Designing a nanobody against Nosema dynein light chain

The target is a dynein light chain from the parasite Nosema, and the binder is a nanobody, a single antibody domain whose variable loops are CDR1, CDR2 and CDR3.

Target sequence: MSDAQSVKEDKKESKEEPKNDEPVIEFDKSKKFPEEIKEEVRKALLPMLSKPSPTTISKNLVSMLNKKFGNGWNVVTGGHFSGSFTYIEGFYTECKVKDLVISIFKIYIPQK

Starting nanobody: EVQLVESGGGLVQAGGSLRLSCVASGINFGNDASAWYRQPPGNERDWVATIISTLPSYADSVKGRFTVSRDNAKNTLYLQMNSLEPEDTATYYCWDQPKAIWGQGTLVTVSS

The site on the target combines nonpolar side chains (Pro34, Phe69, Ile88, Phe91, Tyr108), accessible backbone at Glu89 and Gly90, and charged residues such as Lys32, Glu35 and Lys106. Numbering runs sequentially along each chain, without an antibody scheme.

All structures here are computed, and every verdict on binding is a prediction from a modeled interface, never a measurement. Each design makes swaps in the reference, the best nanobody so far, and is compared with it.

What happens when the starting nanobody receives p.Phe29Leu in CDR1 and p.Thr54Arg in CDR2, where neither residue keeps hold of the target? The pair is predicted to strengthen binding, and this design becomes the reference. The new side chains also stay clear, while binder Asp32 loses its salt bridge to target Lys106 and binder Ser57 stops touching target Phe91. The contacts do not explain the gain.

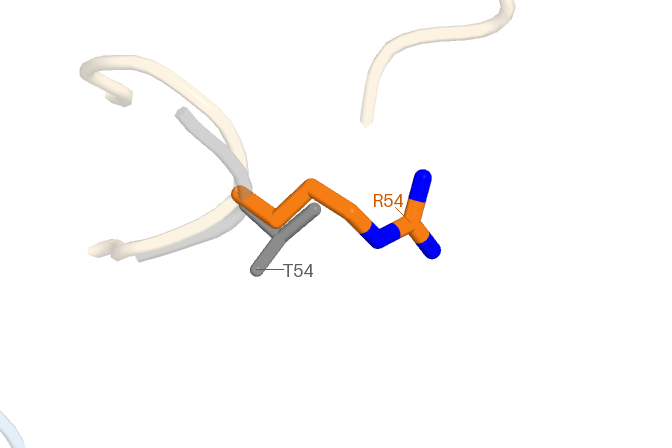
The p.Thr54Arg swap, with no target residue near enough to draw; close-ups show old side chains in gray, new ones in orange and target residues in blue. Each close-up shows one of several predicted models, with close polar atoms joined by dashes; the text follows the consensus of the predictions, so the two can differ.

How do p.Ala33Arg, p.Leu55Phe and p.Tyr58His fare together? Ala33 rests on target Ile88, Leu55 lies against target Pro34, Glu36, Ile37 and Phe69, and Tyr58 grazes target Lys32. The design is far less likely to bind, by the model, which cannot place it reliably. Larger side chains at 33 and 55 may crowd the interface.

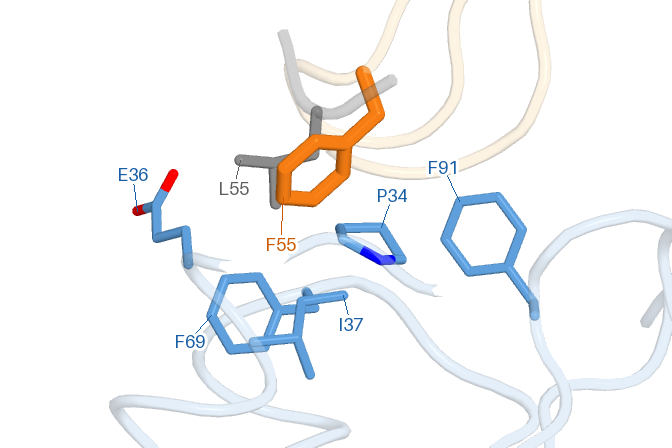
The p.Leu55Phe swap beside target Pro34, Glu36, Ile37, Phe69 and Phe91.

What comes of adding positive charge to CDR1 with p.Gly30Lys and p.Asp32Arg, at positions now lacking lasting target contact? This is expected to reduce affinity sharply. Neither new residue engages the target, so the contacts leave the drop unexplained.

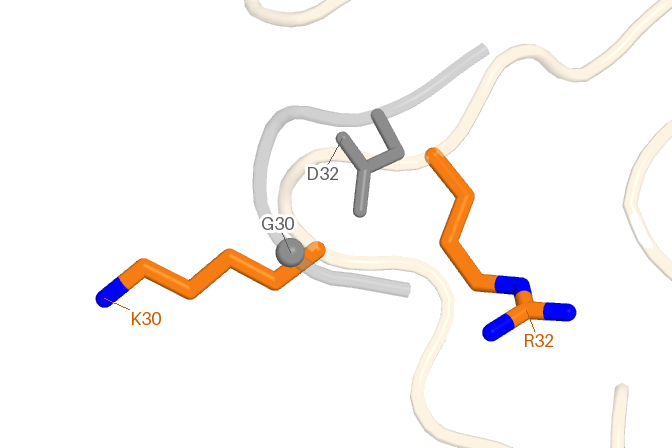
The p.Asp32Arg and p.Gly30Lys swaps, with no target residue within drawing range.

What about p.Leu55Ile, p.Tyr58Ala and p.Pro98Gly? Leu55 and Tyr58 sit as before, and Pro98 in CDR3 leans on target Tyr108. These swaps are predicted to weaken binding. Ile55 keeps leucine's partners, Ala58 still grazes target Lys32, and Gly98 trades the tyrosine for a backbone hydrogen bond with target Gln111. Binder Ser57 loses its bond to target Phe33, though contacts form elsewhere. Isoleucine's different branching may fit less well.

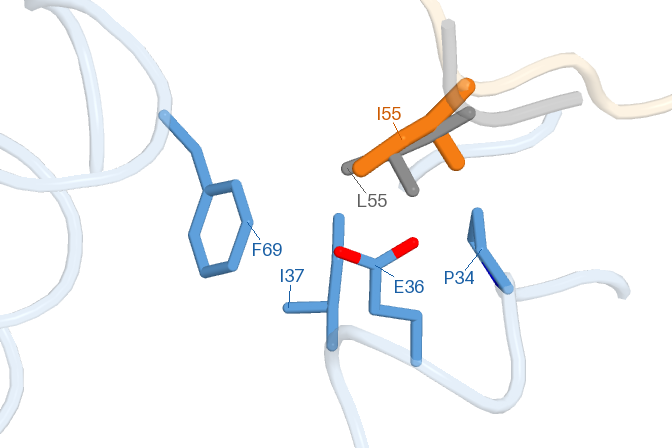
The p.Leu55Ile swap with target Pro34, Glu36, Ile37 and Phe69.

What if CDR2 is trimmed by p.Ile52Val and p.Ser53Gly? Ile52 touches target Ile88, Phe91 and Lys106, whereas Ser53 has no regular partner. By the model, this design is more likely to bind, and it becomes the reference. Val52 keeps the same neighbors, Gly53 stays free, and binder Ser57 regains target Phe91. Smaller residues may let the loop settle closer.

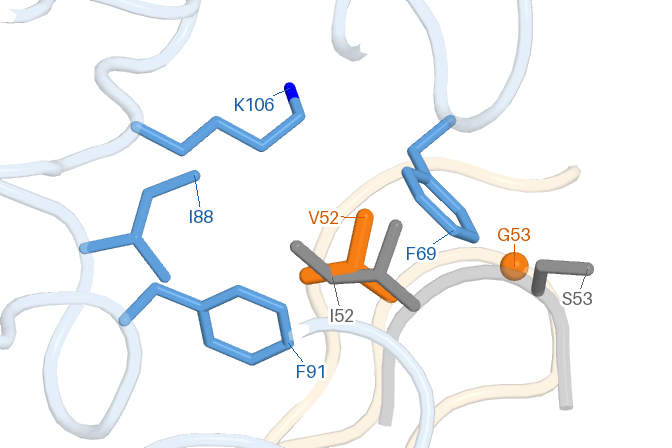
The p.Ile52Val and p.Ser53Gly swaps near target Phe69, Ile88, Phe91 and Lys106.

What follows from p.Asp32Glu, p.Tyr58Arg and p.Pro98Glu? Asp32 and Pro98 now both touch target Tyr108, and Tyr58 brushes target Lys32. The combination is expected to reduce affinity. Glu32 forms a salt bridge with target Lys106, and the other new residues keep the old partners. However, binder Lys63 loses its salt bridge to target Glu35, and binder Ser57 its bond to the backbone of target Phe33, which may outweigh the new pairing.

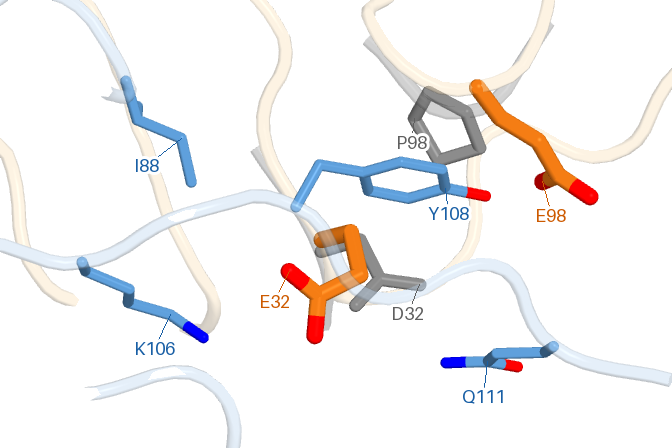
The p.Asp32Glu and p.Pro98Glu swaps with target Ile88, Lys106, Tyr108 and Gln111.

How does p.Gly30Lys do alongside p.Ala33Pro, given that Gly30 stands off the target and Ala33 meets target Ile88? The pair is predicted to weaken binding greatly. Lys30 finds no partner, while Pro33 touches target Ile88 and Tyr108. Binder Asp32 and Gln97 let go of that tyrosine, and binder Val52 leaves target Lys106, suggesting that the loops shift.

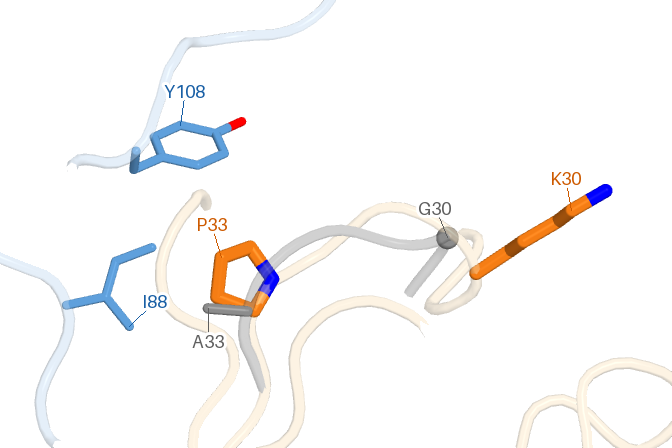
The p.Ala33Pro and p.Gly30Lys swaps near target Ile88 and Tyr108.

And if p.Ala33Pro, again replacing the alanine on target Ile88, comes with p.Pro56Thr, where the proline only skims target Pro34? This version is expected to enhance affinity and becomes the reference. Pro33 again spans target Ile88 and Tyr108, and Thr56 skims target Pro34 and Phe91. Binder Arg54 bonds to the backbone of target Lys68, and binder Leu55 gains target Phe91 and Lys106, although some contacts lapse elsewhere. Removing proline's constraint may help CDR2 reseat. Since the previous design shares Pro33, the accompanying swap evidently matters.

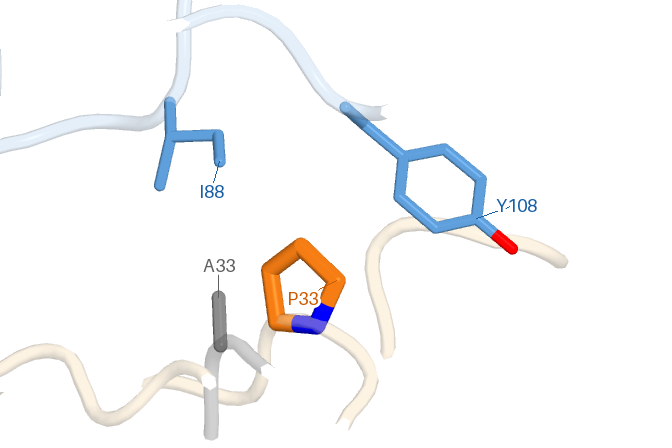
The p.Ala33Pro swap beside target Ile88 and Tyr108.

What is the effect of p.Thr50Ser, p.Val52Thr and p.Ser57Gly in CDR2? All the old residues touch target Phe91; Thr50 and Ser57 also hydrogen-bond to the backbone of target Glu89 and Gly90, respectively. The model finds this design much less likely to bind and gives it no dependable placement. Each swap removes carbon from around Phe91, probably eroding the nonpolar fit.

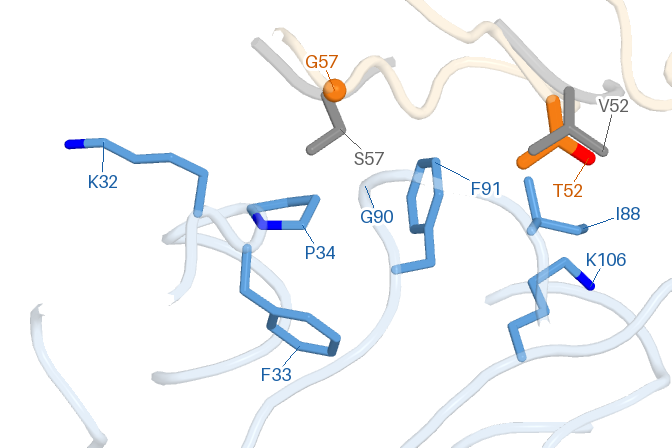
The p.Ser57Gly and p.Val52Thr swaps with nearby target residues, including Ile88, Gly90 and Phe91.

What about p.Val52Glu and p.Ser57Tyr, with Val52 against target Phe91 and Lys106, and Ser57 against target Pro34, Gly90 and Phe91? They are expected to reduce affinity severely, and no trustworthy arrangement emerges. Burying a charge beside Phe91 is probably costly, and tyrosine may overfill the serine's space.

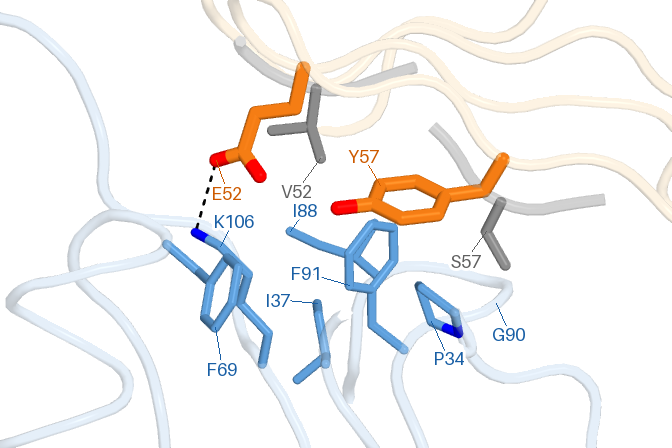
The p.Ser57Tyr and p.Val52Glu swaps among target Pro34, Gly90, Phe91 and Lys106.

How do p.Gly30Lys and p.Asp32Arg behave on the current reference, joined by p.Ala100Lys in CDR3? Of the old residues, only Asp32 holds a contact, with target Tyr108. The swaps are predicted to strengthen binding, making this the reference. Arg32 merely brushes the tyrosine and neither lysine engages, but binder Gln97 gains hydrogen bonds to the backbone of target Tyr87 and Glu89, a plausible source of the gain. The same CDR1 pair fared badly earlier, so Lys100, the intervening swaps or both appear to change its effect.

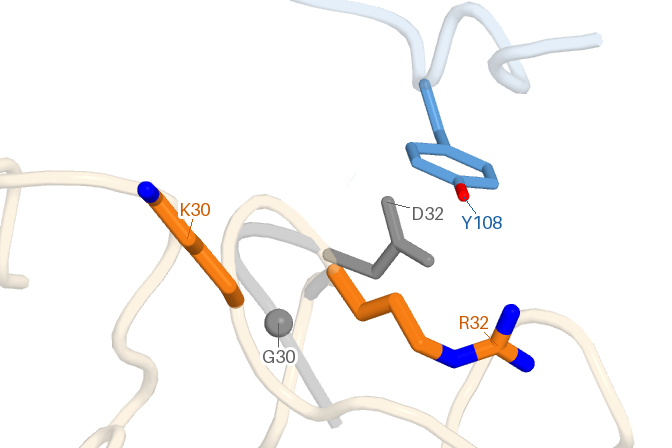
The p.Asp32Arg and p.Gly30Lys swaps near target Tyr108.

What do p.Asn31Thr, p.Thr50Ser and p.Leu55Tyr bring? Asn31 grazes target Tyr108 and Gln111, Thr50 engages target Glu89 and Phe91, and Leu55 meets target Phe69, Phe91 and Lys106. The result is less likely to bind, by the model. Thr31 behaves like asparagine, and Tyr55 exchanges target Lys106 for Glu36 and Ile37. Ser50 keeps the backbone bond but loses Phe91, suggesting that threonine's methyl group is useful. Binder Ser57 also leaves Phe91.

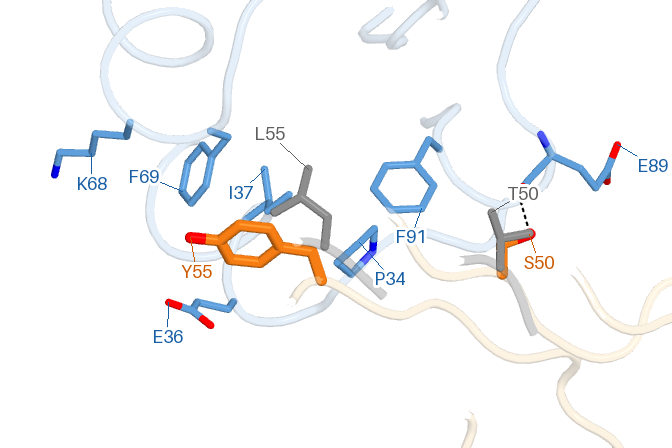
The p.Leu55Tyr and p.Thr50Ser swaps with neighbors including target Ile37, Phe69, Glu89 and Phe91.

What happens with p.Asn31His, p.Leu55Val and p.Ser57Tyr? Asn31 and Leu55 start from those same contacts, and Ser57 bonds to target Gly90. A steep weakening of binding is predicted. His31 touches target Gln111, and Val55 exchanges target Lys106 for Pro34. Tyr57 spreads onto target Lys32 and Phe33 but gives up the Gly90 bond. Binder Trp47 and Thr50 both lose target Glu89, so the bulky ring may pry this region apart despite new contacts elsewhere.

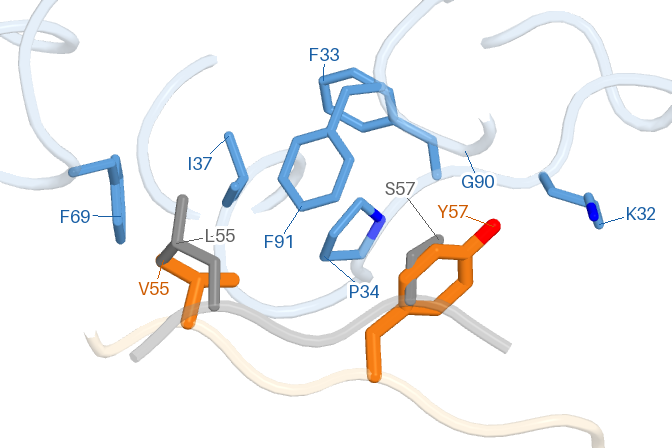
The p.Ser57Tyr and p.Leu55Val swaps near target Lys32, Phe33, Pro34, Phe69, Gly90 and Phe91.

Where do p.Leu55Phe and p.Ser57Asn lead, when both old residues touch target Phe91? They are expected to reduce affinity substantially. Phe55 keeps target Phe69 and Phe91 but loses Lys106. Asn57 bonds to the backbone of target Lys32 and Gly90, yet leaves Phe91. Binder Val52, Lys63 and Gln97 each lose a partner, suggesting that the larger side chains displace the nanobody.

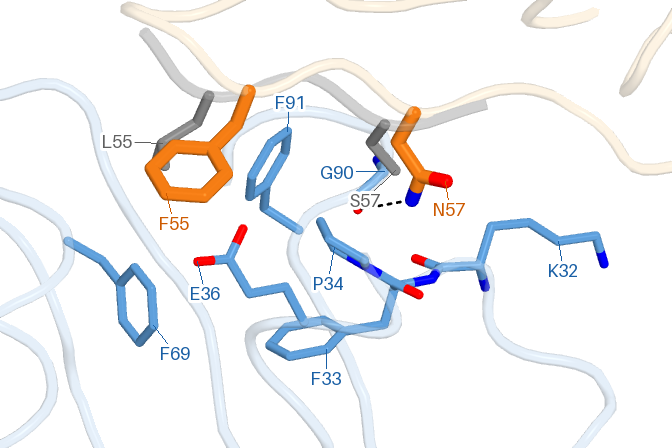
The p.Ser57Asn and p.Leu55Phe swaps around target Lys32, Phe69, Gly90 and Phe91.

How about p.Pro33Ile, p.Thr56Ala and p.Ser57Arg? Pro33 rests on target Ile88 and Tyr108, Thr56 skims target Pro34 and Phe91, and Ser57 is anchored to target Gly90. This design is far less likely to bind, according to a model that cannot settle its position. Arginine may be too long for the serine's niche, though the other swaps could contribute.

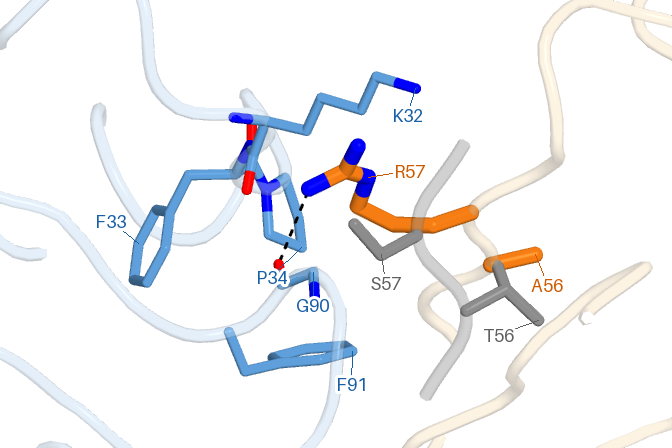
The p.Ser57Arg and p.Thr56Ala swaps beside target Lys32, Phe33, Pro34, Gly90 and Phe91.

What does CDR1 make of p.Asn31Gln and p.Pro33Tyr, where Asn31 grazes target Tyr108 and Gln111, and Pro33 covers target Ile88 and Tyr108? The swaps are predicted to weaken binding markedly. Gln31 touches target Gln111 and Tyr33 keeps proline's partners, but binder Val52 loses target Ile88 and binder Gln97 loses its backbone bonds. The larger ring may hold neighboring loops away.

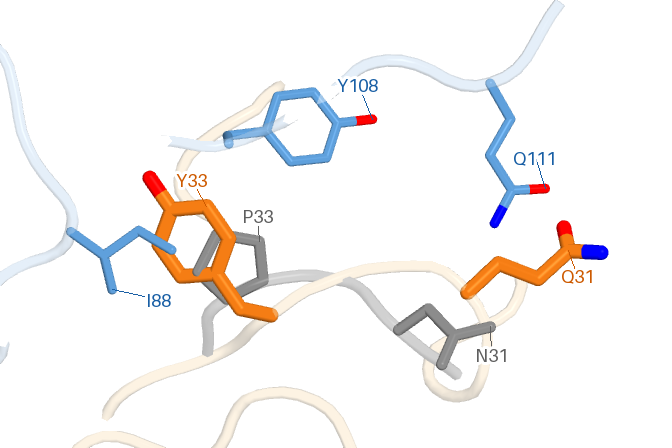
The p.Pro33Tyr and p.Asn31Gln swaps with target Ile88, Tyr108 and Gln111.

What results from p.Lys30Glu, p.Ser34Leu and p.Pro98Gly, when only Pro98 has a regular partner, target Tyr108? Predicted binding is about unchanged, and the reference stays. Glu30 and Leu34 remain unengaged, and Gly98 only brushes the tyrosine. A new hydrogen bond from binder Arg32 to that tyrosine may compensate.

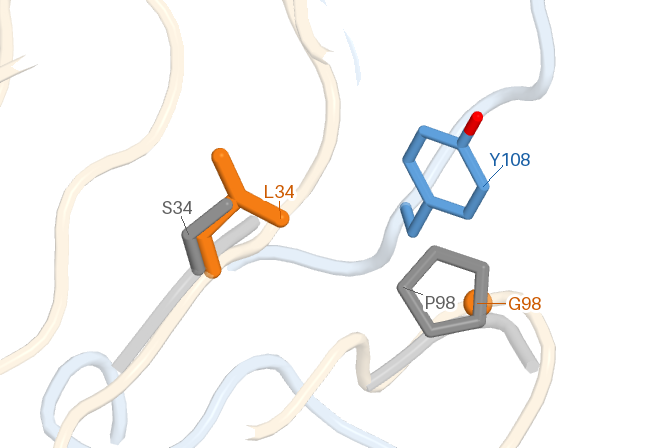
The p.Pro98Gly and p.Ser34Leu swaps near target Tyr108.

The best design overall is the one that introduces p.Ala100Lys. It also carries p.Phe29Leu, p.Gly30Lys, p.Asp32Arg, p.Ala33Pro, p.Ile52Val, p.Ser53Gly, p.Thr54Arg and p.Pro56Thr. The model is confident of its interface and finds it far more likely to bind than the starting nanobody.

Final nanobody: EVQLVESGGGLVQAGGSLRLSCVASGINLKNRPSAWYRQPPGNERDWVATIVGRLTSYADSVKGRFTVSRDNAKNTLYLQMNSLEPEDTATYYCWDQPKKIWGQGTLVTVSS

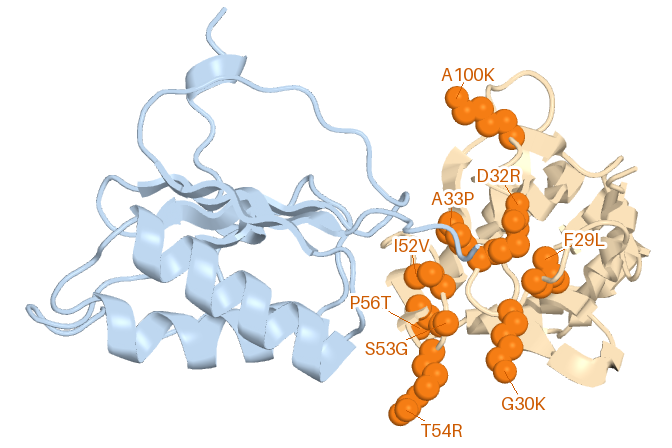
The whole final complex, with the target pale blue, the binder pale orange and side chains that differ from the start as orange spheres.

So what does this target want from a binder? The predictions favor a snug CDR2 around target Phe91: small, nonpolar Val52, Leu55 reaching target Phe69, and Thr50 and Ser57 combining close packing with hydrogen bonds to the backbone of target Glu89 and Gly90. In CDR1, they favor compact Pro33 against target Ile88 and Tyr108. In CDR3, polar Gln97 bonds to the backbone of target Tyr87 and Glu89, while Pro98 meets target Tyr108 but appears replaceable. From the framework, aromatic Trp47 covers target Lys32, Glu89 and Gly90, and positive Lys63 pairs with target Glu35.

The predictions disfavor bulk at binder position 33, polarity or charge at 52, and every replacement tried for Thr50, Leu55 or Ser57. Because swaps always come in groups, these preferences are inferences, and an added salt bridge or hydrogen bond seems a poor trade when it disturbs the existing fit.